A nanobody against a Paracoccaceae nickel transport protein

The target is a nickel transport protein from Paracoccaceae, possibly one domain of it: MRRLLLSLPLMLALALPATAHRLVVYAHVEGGEIVVEAKFSNGNPAKLGEIRVIDAAAAELAVLPLDDDGETRFAIPAGAGQGVTVEVRTDEGHDDYWILSPADLGVRQ

The starting nanobody, numbered sequentially along its chain, is: DVQLQESGGGLVQAGGSLRLSCAASGSLFRFIFVGWWRQAPGKEREFVARILDGEPTLLADSVKGRFTISIDSAENTLALQMNRLKPEDTAVYYCFAYRGRKYWGQGTQVTVSS

Predicted complex (target, then binder):
Amino acid sequence: MRRLLLSLPLMLALALPATAHRLVVYAHVEGGEIVVEAKFSNGNPAKLGEIRVIDAAAAELAVLPLDDDGETRFAIPAGAGQGVTVEVRTDEGHDDYWILSPADLGVRQ
Amino acid sequence: DVQLQESGGGLVQAGGSLRLSCAASGSLFRFIFVGWWRQAPGKEREFVARILDGEPTLLADSVKGRFTISIDSAENTLALQMNRLKPEDTAVYYCFAYRGRKYWGQGTQVTVSS
Repeated sequence: MRRLLLSLPLMLALALPATAHRLVVYAHVEGGEIVVEAKFSNGNPAKLGEIRVIDAAAAELAVLPLDDDGETRFAIPAGAGQGVTVEVRTDEGHDDYWILSPADLGVRQ
Repeated sequence: DVQLQESGGGLVQAGGSLRLSCAASGSLFRFIFVGWWRQAPGKEREFVARILDGEPTLLADSVKGRFTISIDSAENTLALQMNRLKPEDTAVYYCFAYRGRKYWGQGTQVTVSS
């Protein structure tokens, strides 16, 4: 049985750039607050940048700096009744986002 | 720099339909929102519809049941199907995209005659 070696898929996987600097954002609601977690893919917290909280029509409800431990907590802003997007952008230009639905926020649309 | 270009506007009788399209110079899927806003003469620009990644589409109450928003991923175009048009739908319609900042098209005129 002549089969082409399967090393090519593995070689391609090994050729992927080893970027340890992809920003990963997660957010949830805890006790009536939005909790934003911002970390790089290498596990280091994202410390320098800002959080933008955007309503369903792209209006800016809040802008906050990142806390220096990679976790930022703040009250659910007014105007969040149709959900919000939490957008994080670092000073280096990385960005990621997380969507909180009205159900996630505990609000009625 | 992202460029958005609308097409498909025109004159239509009340009760008629139009389909607007928006072509983007880059992938529409890189944005958090894509959608449509409109501006009638003497009024502020108002929200019409948007697509948000992983969420149901959102439409303004004034157009629910009459308008449908969609993306054609093969064509990389955003569409707005407008049915049962009314004279109050007369406006310039703008394609809109958001990620970090707002991006606007040039607008396409929709005129609904009574």

Every structure and binding outcome here is a computed prediction, with no experimental measurement behind it.

Round one makes the replacement Lys102Glu in the binder's CDR3, where the lysine rests against target Ala58. On a first look, this is predicted to hurt binding. The variant finds no reliable pose, so its contacts cannot be read, but an added negative charge may sit poorly on a target face that already carries acidic residues. The starting design remains the template.

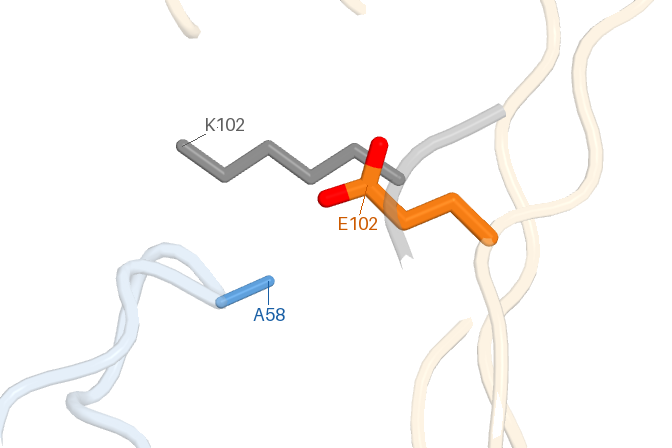
Lys102Glu beside target Ala58, with the old side chain gray, the new one orange and target residues blue. Throughout, dashed lines are the polar contacts of just the one model drawn; the text follows the consensus of the predictions, so the two can differ.

Round two combines Arg50Tyr + Lys102Phe. Arg50, in the binder's CDR2, hydrogen bonds to the backbone of target Ala56, while Lys102 touches target Ala58. The predicted consequence is a severe impairment of binding, and the pair is dropped. The docking becomes uncertain. Trading long, flexible cations for rigid rings may disrupt the fit to this alanine loop, though the blame cannot be divided between them.

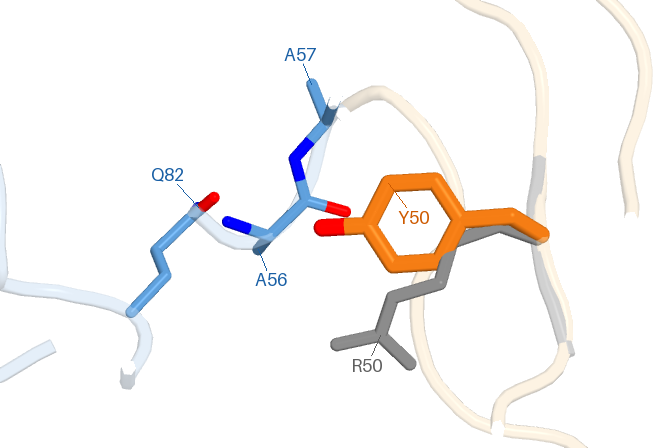
Arg50Tyr laid onto the template's pose, near target Ala56, Ala57 and Gln82.

Round three tries Glu55Arg in CDR2, where the binder's glutamate lies against target Ile99. Under this replacement, predicted affinity goes down, and the template stays. No dependable pose emerges, and a contact with an uncharged isoleucine does not explain why reversing the charge should matter.

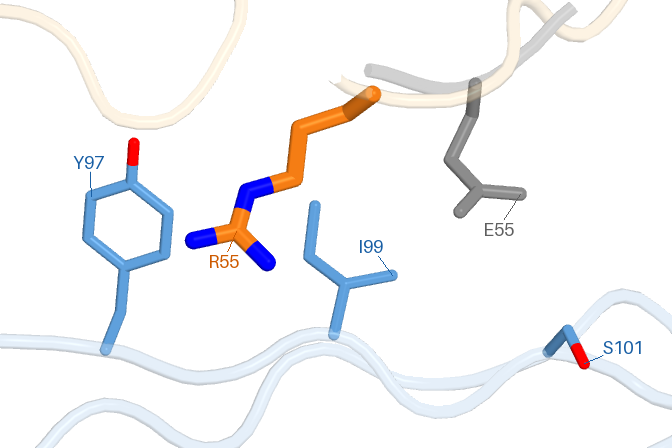
Glu55Arg with target Tyr97, Ile99 and Ser101.

Round four returns to the binder lysine that touches target Ala58, with Lys102Asp. This seems to hurt predicted binding and is set aside. Again the complex cannot be placed with confidence. Acids of either length fare poorly here, which suggests that the trouble is their charge or the loss of the lysine.

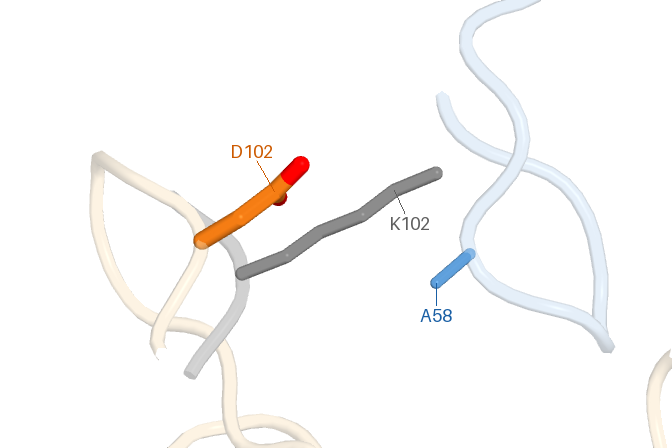
Lys102Asp beside target Ala58.

Round five introduces Leu52Pro in CDR2, where the binder's leucine packs against target Ile99. What follows in the prediction is weaker binding, so the leucine stays. There is no trustworthy pose to inspect, but proline has less hydrophobic reach and restricts the backbone, and either could unsettle this contact.

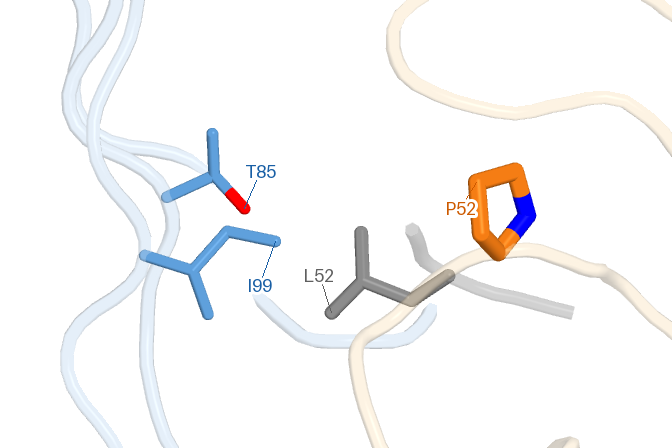
Leu52Pro with target Thr85 and Ile99.

Round six pairs Arg50Lys + Arg99Phe. Binder Arg50 bonds to the target's Ala56 backbone, and Arg99, in CDR3, forms a salt bridge with target Asp95 while lying against Tyr97. Predicted affinity falls steeply, and neither replacement is kept. The pose is unresolved. Phenylalanine cannot make the salt bridge and lysine lacks arginine's hydrogen-bonding geometry, so either or both could be responsible.

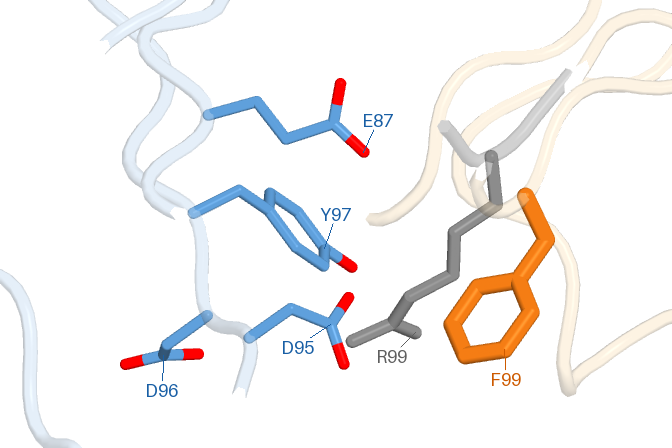
Arg99Phe laid onto the template's pose, with target Glu87, Asp95 and Tyr97.

Round seven moves to CDR1 with Phe33Glu. The binder's ring sits against target Ile54 and Ala58. The replacement looks very harmful to predicted binding and is discarded. No convincing complex forms, plausibly because a carboxylate is costly to bury against a nonpolar patch and cannot stand in for the ring.

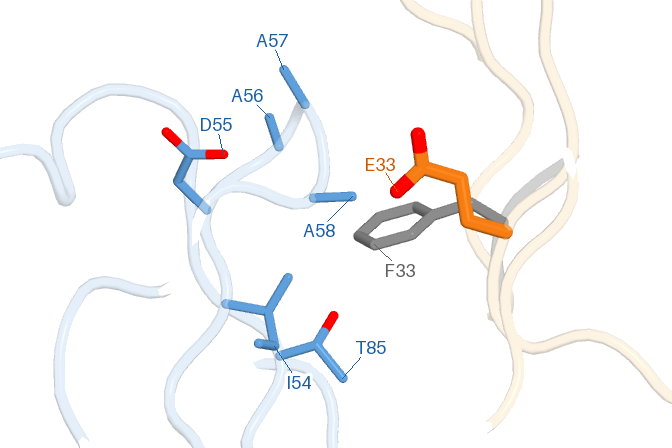
Phe33Glu laid onto the template's pose, with target Ile54, Ala58 and Thr85.

Round eight makes Gly100Phe in CDR3, where the binder's glycine offers only a backbone hydrogen bond to target Glu87. The result is a large predicted enhancement of binding, and this variant becomes the template. The backbone bond survives, and the ring spreads over target Glu87, Asp95, Asp96 and Tyr97. Binder Leu58 also picks up target Gln82. Meanwhile binder Ile32 leaves target Glu87, binder Glu55 leaves target Ile99, and the binder's Arg99 loses its salt bridge to target Asp95. In this setting, the extra coverage of the target's strands probably outweighs those losses.

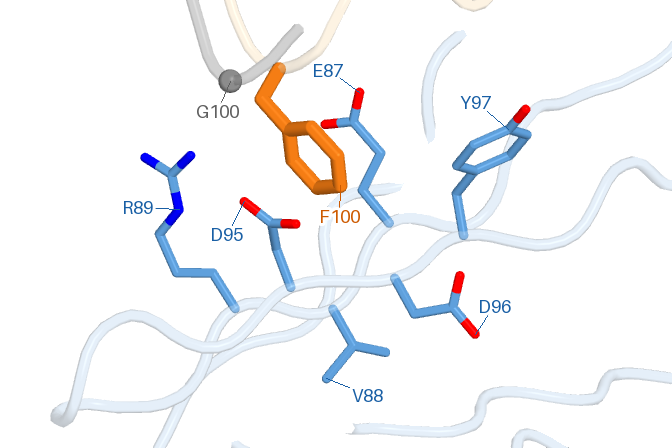
Gly100Phe with target Glu87, Asp95, Asp96 and Tyr97.

Round nine exchanges that ring, which covers target Glu87 and Asp95 through Tyr97, by Phe100Arg. Computed affinity drops sharply, so the template keeps phenylalanine. The arginine retains the backbone bond and forms a salt bridge with target Asp95, but it also presses against the positive charge of target Arg89. The pose shifts: some CDR1 and CDR2 contacts return, while binder Phe47 leaves target Ala57 and binder Tyr98 stops packing on target Glu87. Repulsion and repositioning likely cost more than the salt bridge earns.

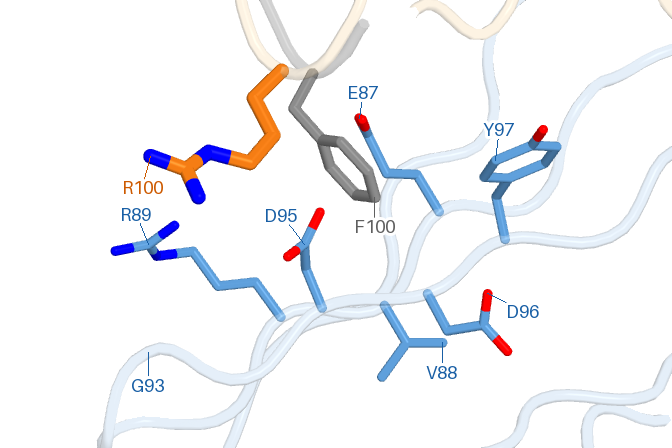
Phe100Arg with target Glu87, Arg89 and Asp95.

Round ten tests Phe33Ile, at a binder ring that in this template touches target Ala58. It is predicted to hurt binding badly and is not retained. The variant has no well-defined pose. Isoleucine is hydrophobic too, so its shorter, branched shape is the likely problem.

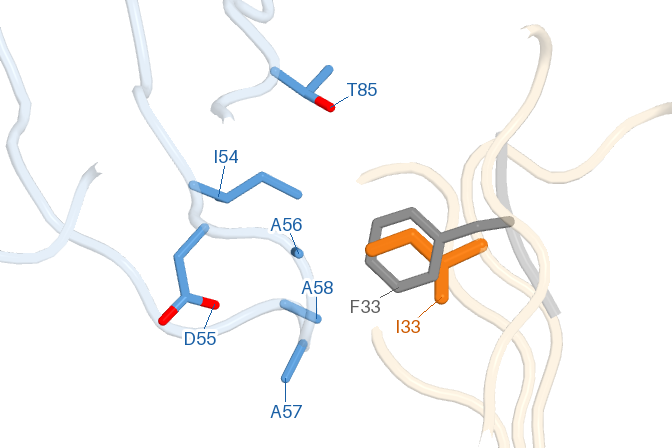
Phe33Ile with target Ile54, Ala58 and Thr85.

Round eleven makes Tyr98Phe in CDR3. The binder's tyrosine packs against target Ile54, Ala58 and Glu87 and hydrogen bonds to that glutamate. A major impairment of binding is predicted, and the template is unchanged. Although no reliable pose is available, the replacement removes only the hydroxyl, which points to its bond with target Glu87 as an anchor.

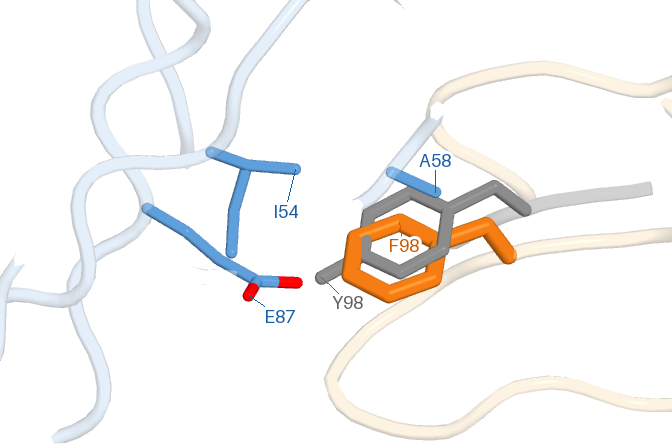
Tyr98Phe with target Ile54, Ala58 and Glu87.

Round twelve tries Phe96His, at another CDR3 ring resting on target Ala58. Expected affinity goes far down, so the phenylalanine stays. The binder's placement becomes uncertain, perhaps because a smaller, polar imidazole is a poor partner for an alanine methyl group.

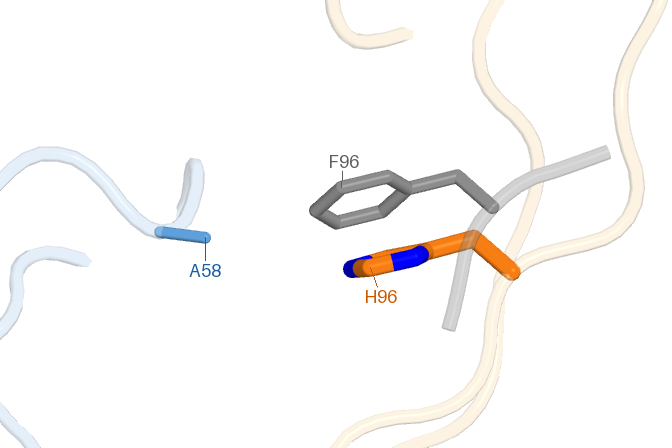
Phe96His beside target Ala58.

Round thirteen revisits the CDR1 ring against target Ala58, with Phe33Leu. This appears to damage predicted binding heavily and is dropped, with no secure pose to examine. Glutamate, isoleucine and leucine all fall well short here, suggesting that the position needs the size and flat face of an aromatic ring.

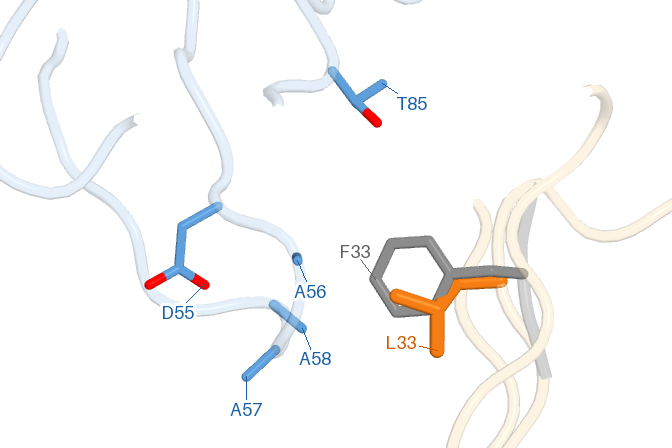
Phe33Leu laid onto the template's pose, with target Ala56, Ala57 and Ala58.

Round fourteen combines Glu55Arg + Pro56Glu in CDR2. The binder's Glu55 now only grazes target Ser101 and Pro102, and its Pro56 has no lasting contact with the target. The predicted effect is enhanced binding, and the variant becomes the template. Neither new side chain holds onto the target. Elsewhere, binder Ile32 moves from target Thr85 to Glu87, binder Phe33 regains target Ile54, and binder Arg50 trades packing on target Ala56 for a hydrogen bond to its backbone. Binder Trp37 loses target Ala57. The benefit is probably indirect, perhaps through a change in the loop's shape. Glu55Arg alone was unfavorable in the starting design and Pro56Glu is untested alone, so the credit belongs to the pair.

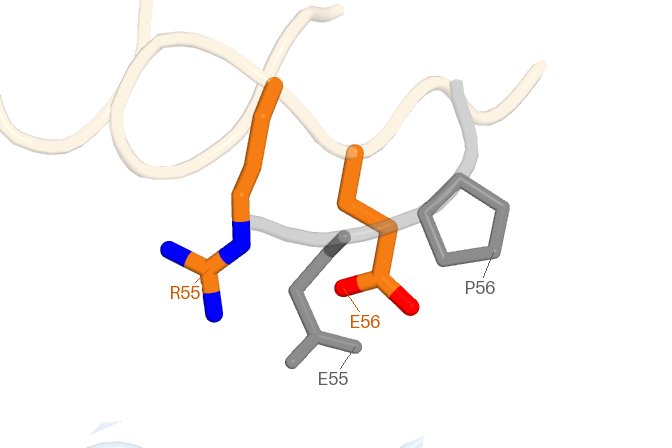
Glu55Arg + Pro56Glu, with the old binder laid onto the new pose and no target residue close enough to draw.

Round fifteen makes Asp53Arg in CDR2, where the binder's aspartate hydrogen bonds to target Tyr97 and packs against Tyr97 and Ile99. Predicted affinity goes down, and the aspartate is kept. Arginine makes the same kinds of contact, and binder Ile32, Tyr98 and Phe100 even add packing on target Thr85, Ala58 and Asp95, respectively. The contacts do not account for the decline.

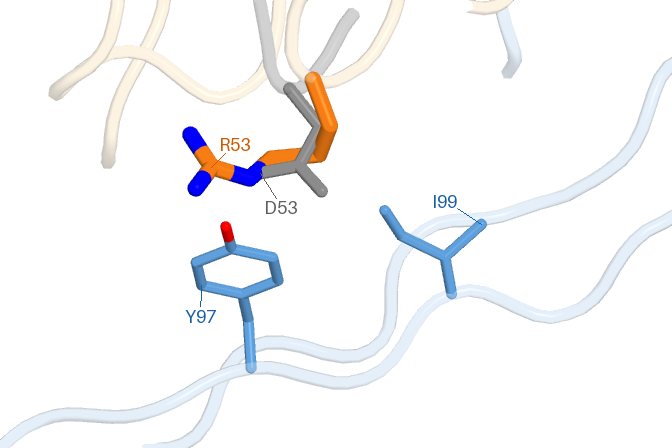
Asp53Arg with target Tyr97 and Ile99.

Round sixteen tries Asp53Ser at the same binder position, against target Tyr97 and Ile99. This is predicted to hurt binding greatly, and the template stands. Serine only brushes those residues and loses the hydrogen bond, and extra packing by binder Tyr98, Phe100 and Lys102 does not compensate. Since arginine keeps the bond and suffers less, reaching target Tyr97 seems to matter.

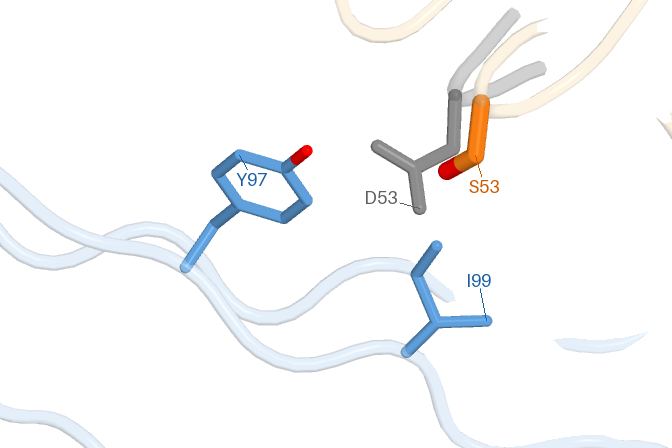
Asp53Ser with target Tyr97 and Ile99.

Round seventeen makes Phe100Gly. In the current template the binder's ring lies against target Arg52, Glu87 and Arg89, with its backbone still bonded to Glu87. What follows is a predicted enhancement of binding, and the replacement is carried forward. Only the backbone bond remains at this position, while binder Arg99 bridges to target Asp95 in the resulting complex. The ring had occupied a different spot since the CDR2 pair arrived, so it may have ceased to be useful, though the contacts do not settle why removing it helps.

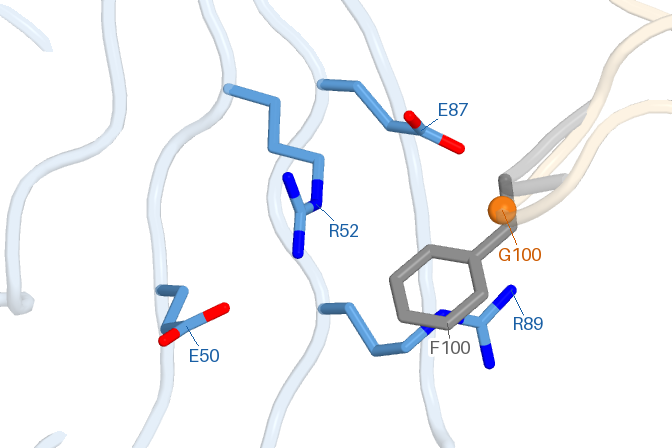
Phe100Gly with target Arg52, Glu87 and Arg89.

This variant is the best of the run, with a confidently modelled interface and much better predicted binding than the start, from which it differs only by Glu55Arg + Pro56Glu. Its sequence is: DVQLQESGGGLVQAGGSLRLSCAASGSLFRFIFVGWWRQAPGKEREFVARILDGRETLLADSVKGRFTISIDSAENTLALQMNRLKPEDTAVYYCFAYRGRKYWGQGTQVTVSS

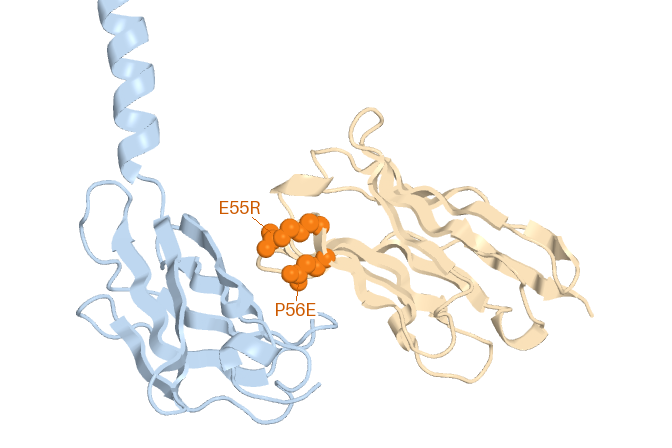
The final complex, with the target pale blue, the binder pale orange and side chains that differ from the start as orange spheres.

The predictions favor aromatic cover for the target's Ile54 and Ala58 patch, supplied by binder Phe33, Phe96 and Tyr98. Beside it, binder Phe47 and Leu58 touch the target's alanine loop, and binder Arg50 bonds to that loop's backbone. On the strands, target Glu87 takes hydrogen bonds from the binder's Tyr98 hydroxyl and position 100 backbone, and target Asp95 pairs with binder Arg99, although both binder arginines were only replaced alongside other residues. Target Tyr97 and Ile99 suit hydrophobic packing from binder Ile32 and Leu52, together with a hydrogen-bonding aspartate at binder position 53. Binder Arg55 and Glu56 are favored as a pair, and with them glycine is preferred to phenylalanine at position 100.

In the binder, the predictions argue against aliphatic or acidic residues at 33, histidine at 96, loss of the hydroxyl at 98, proline at 52, serine or arginine at 53, acids at 102, and an arginine at 100 that crowds target Arg89.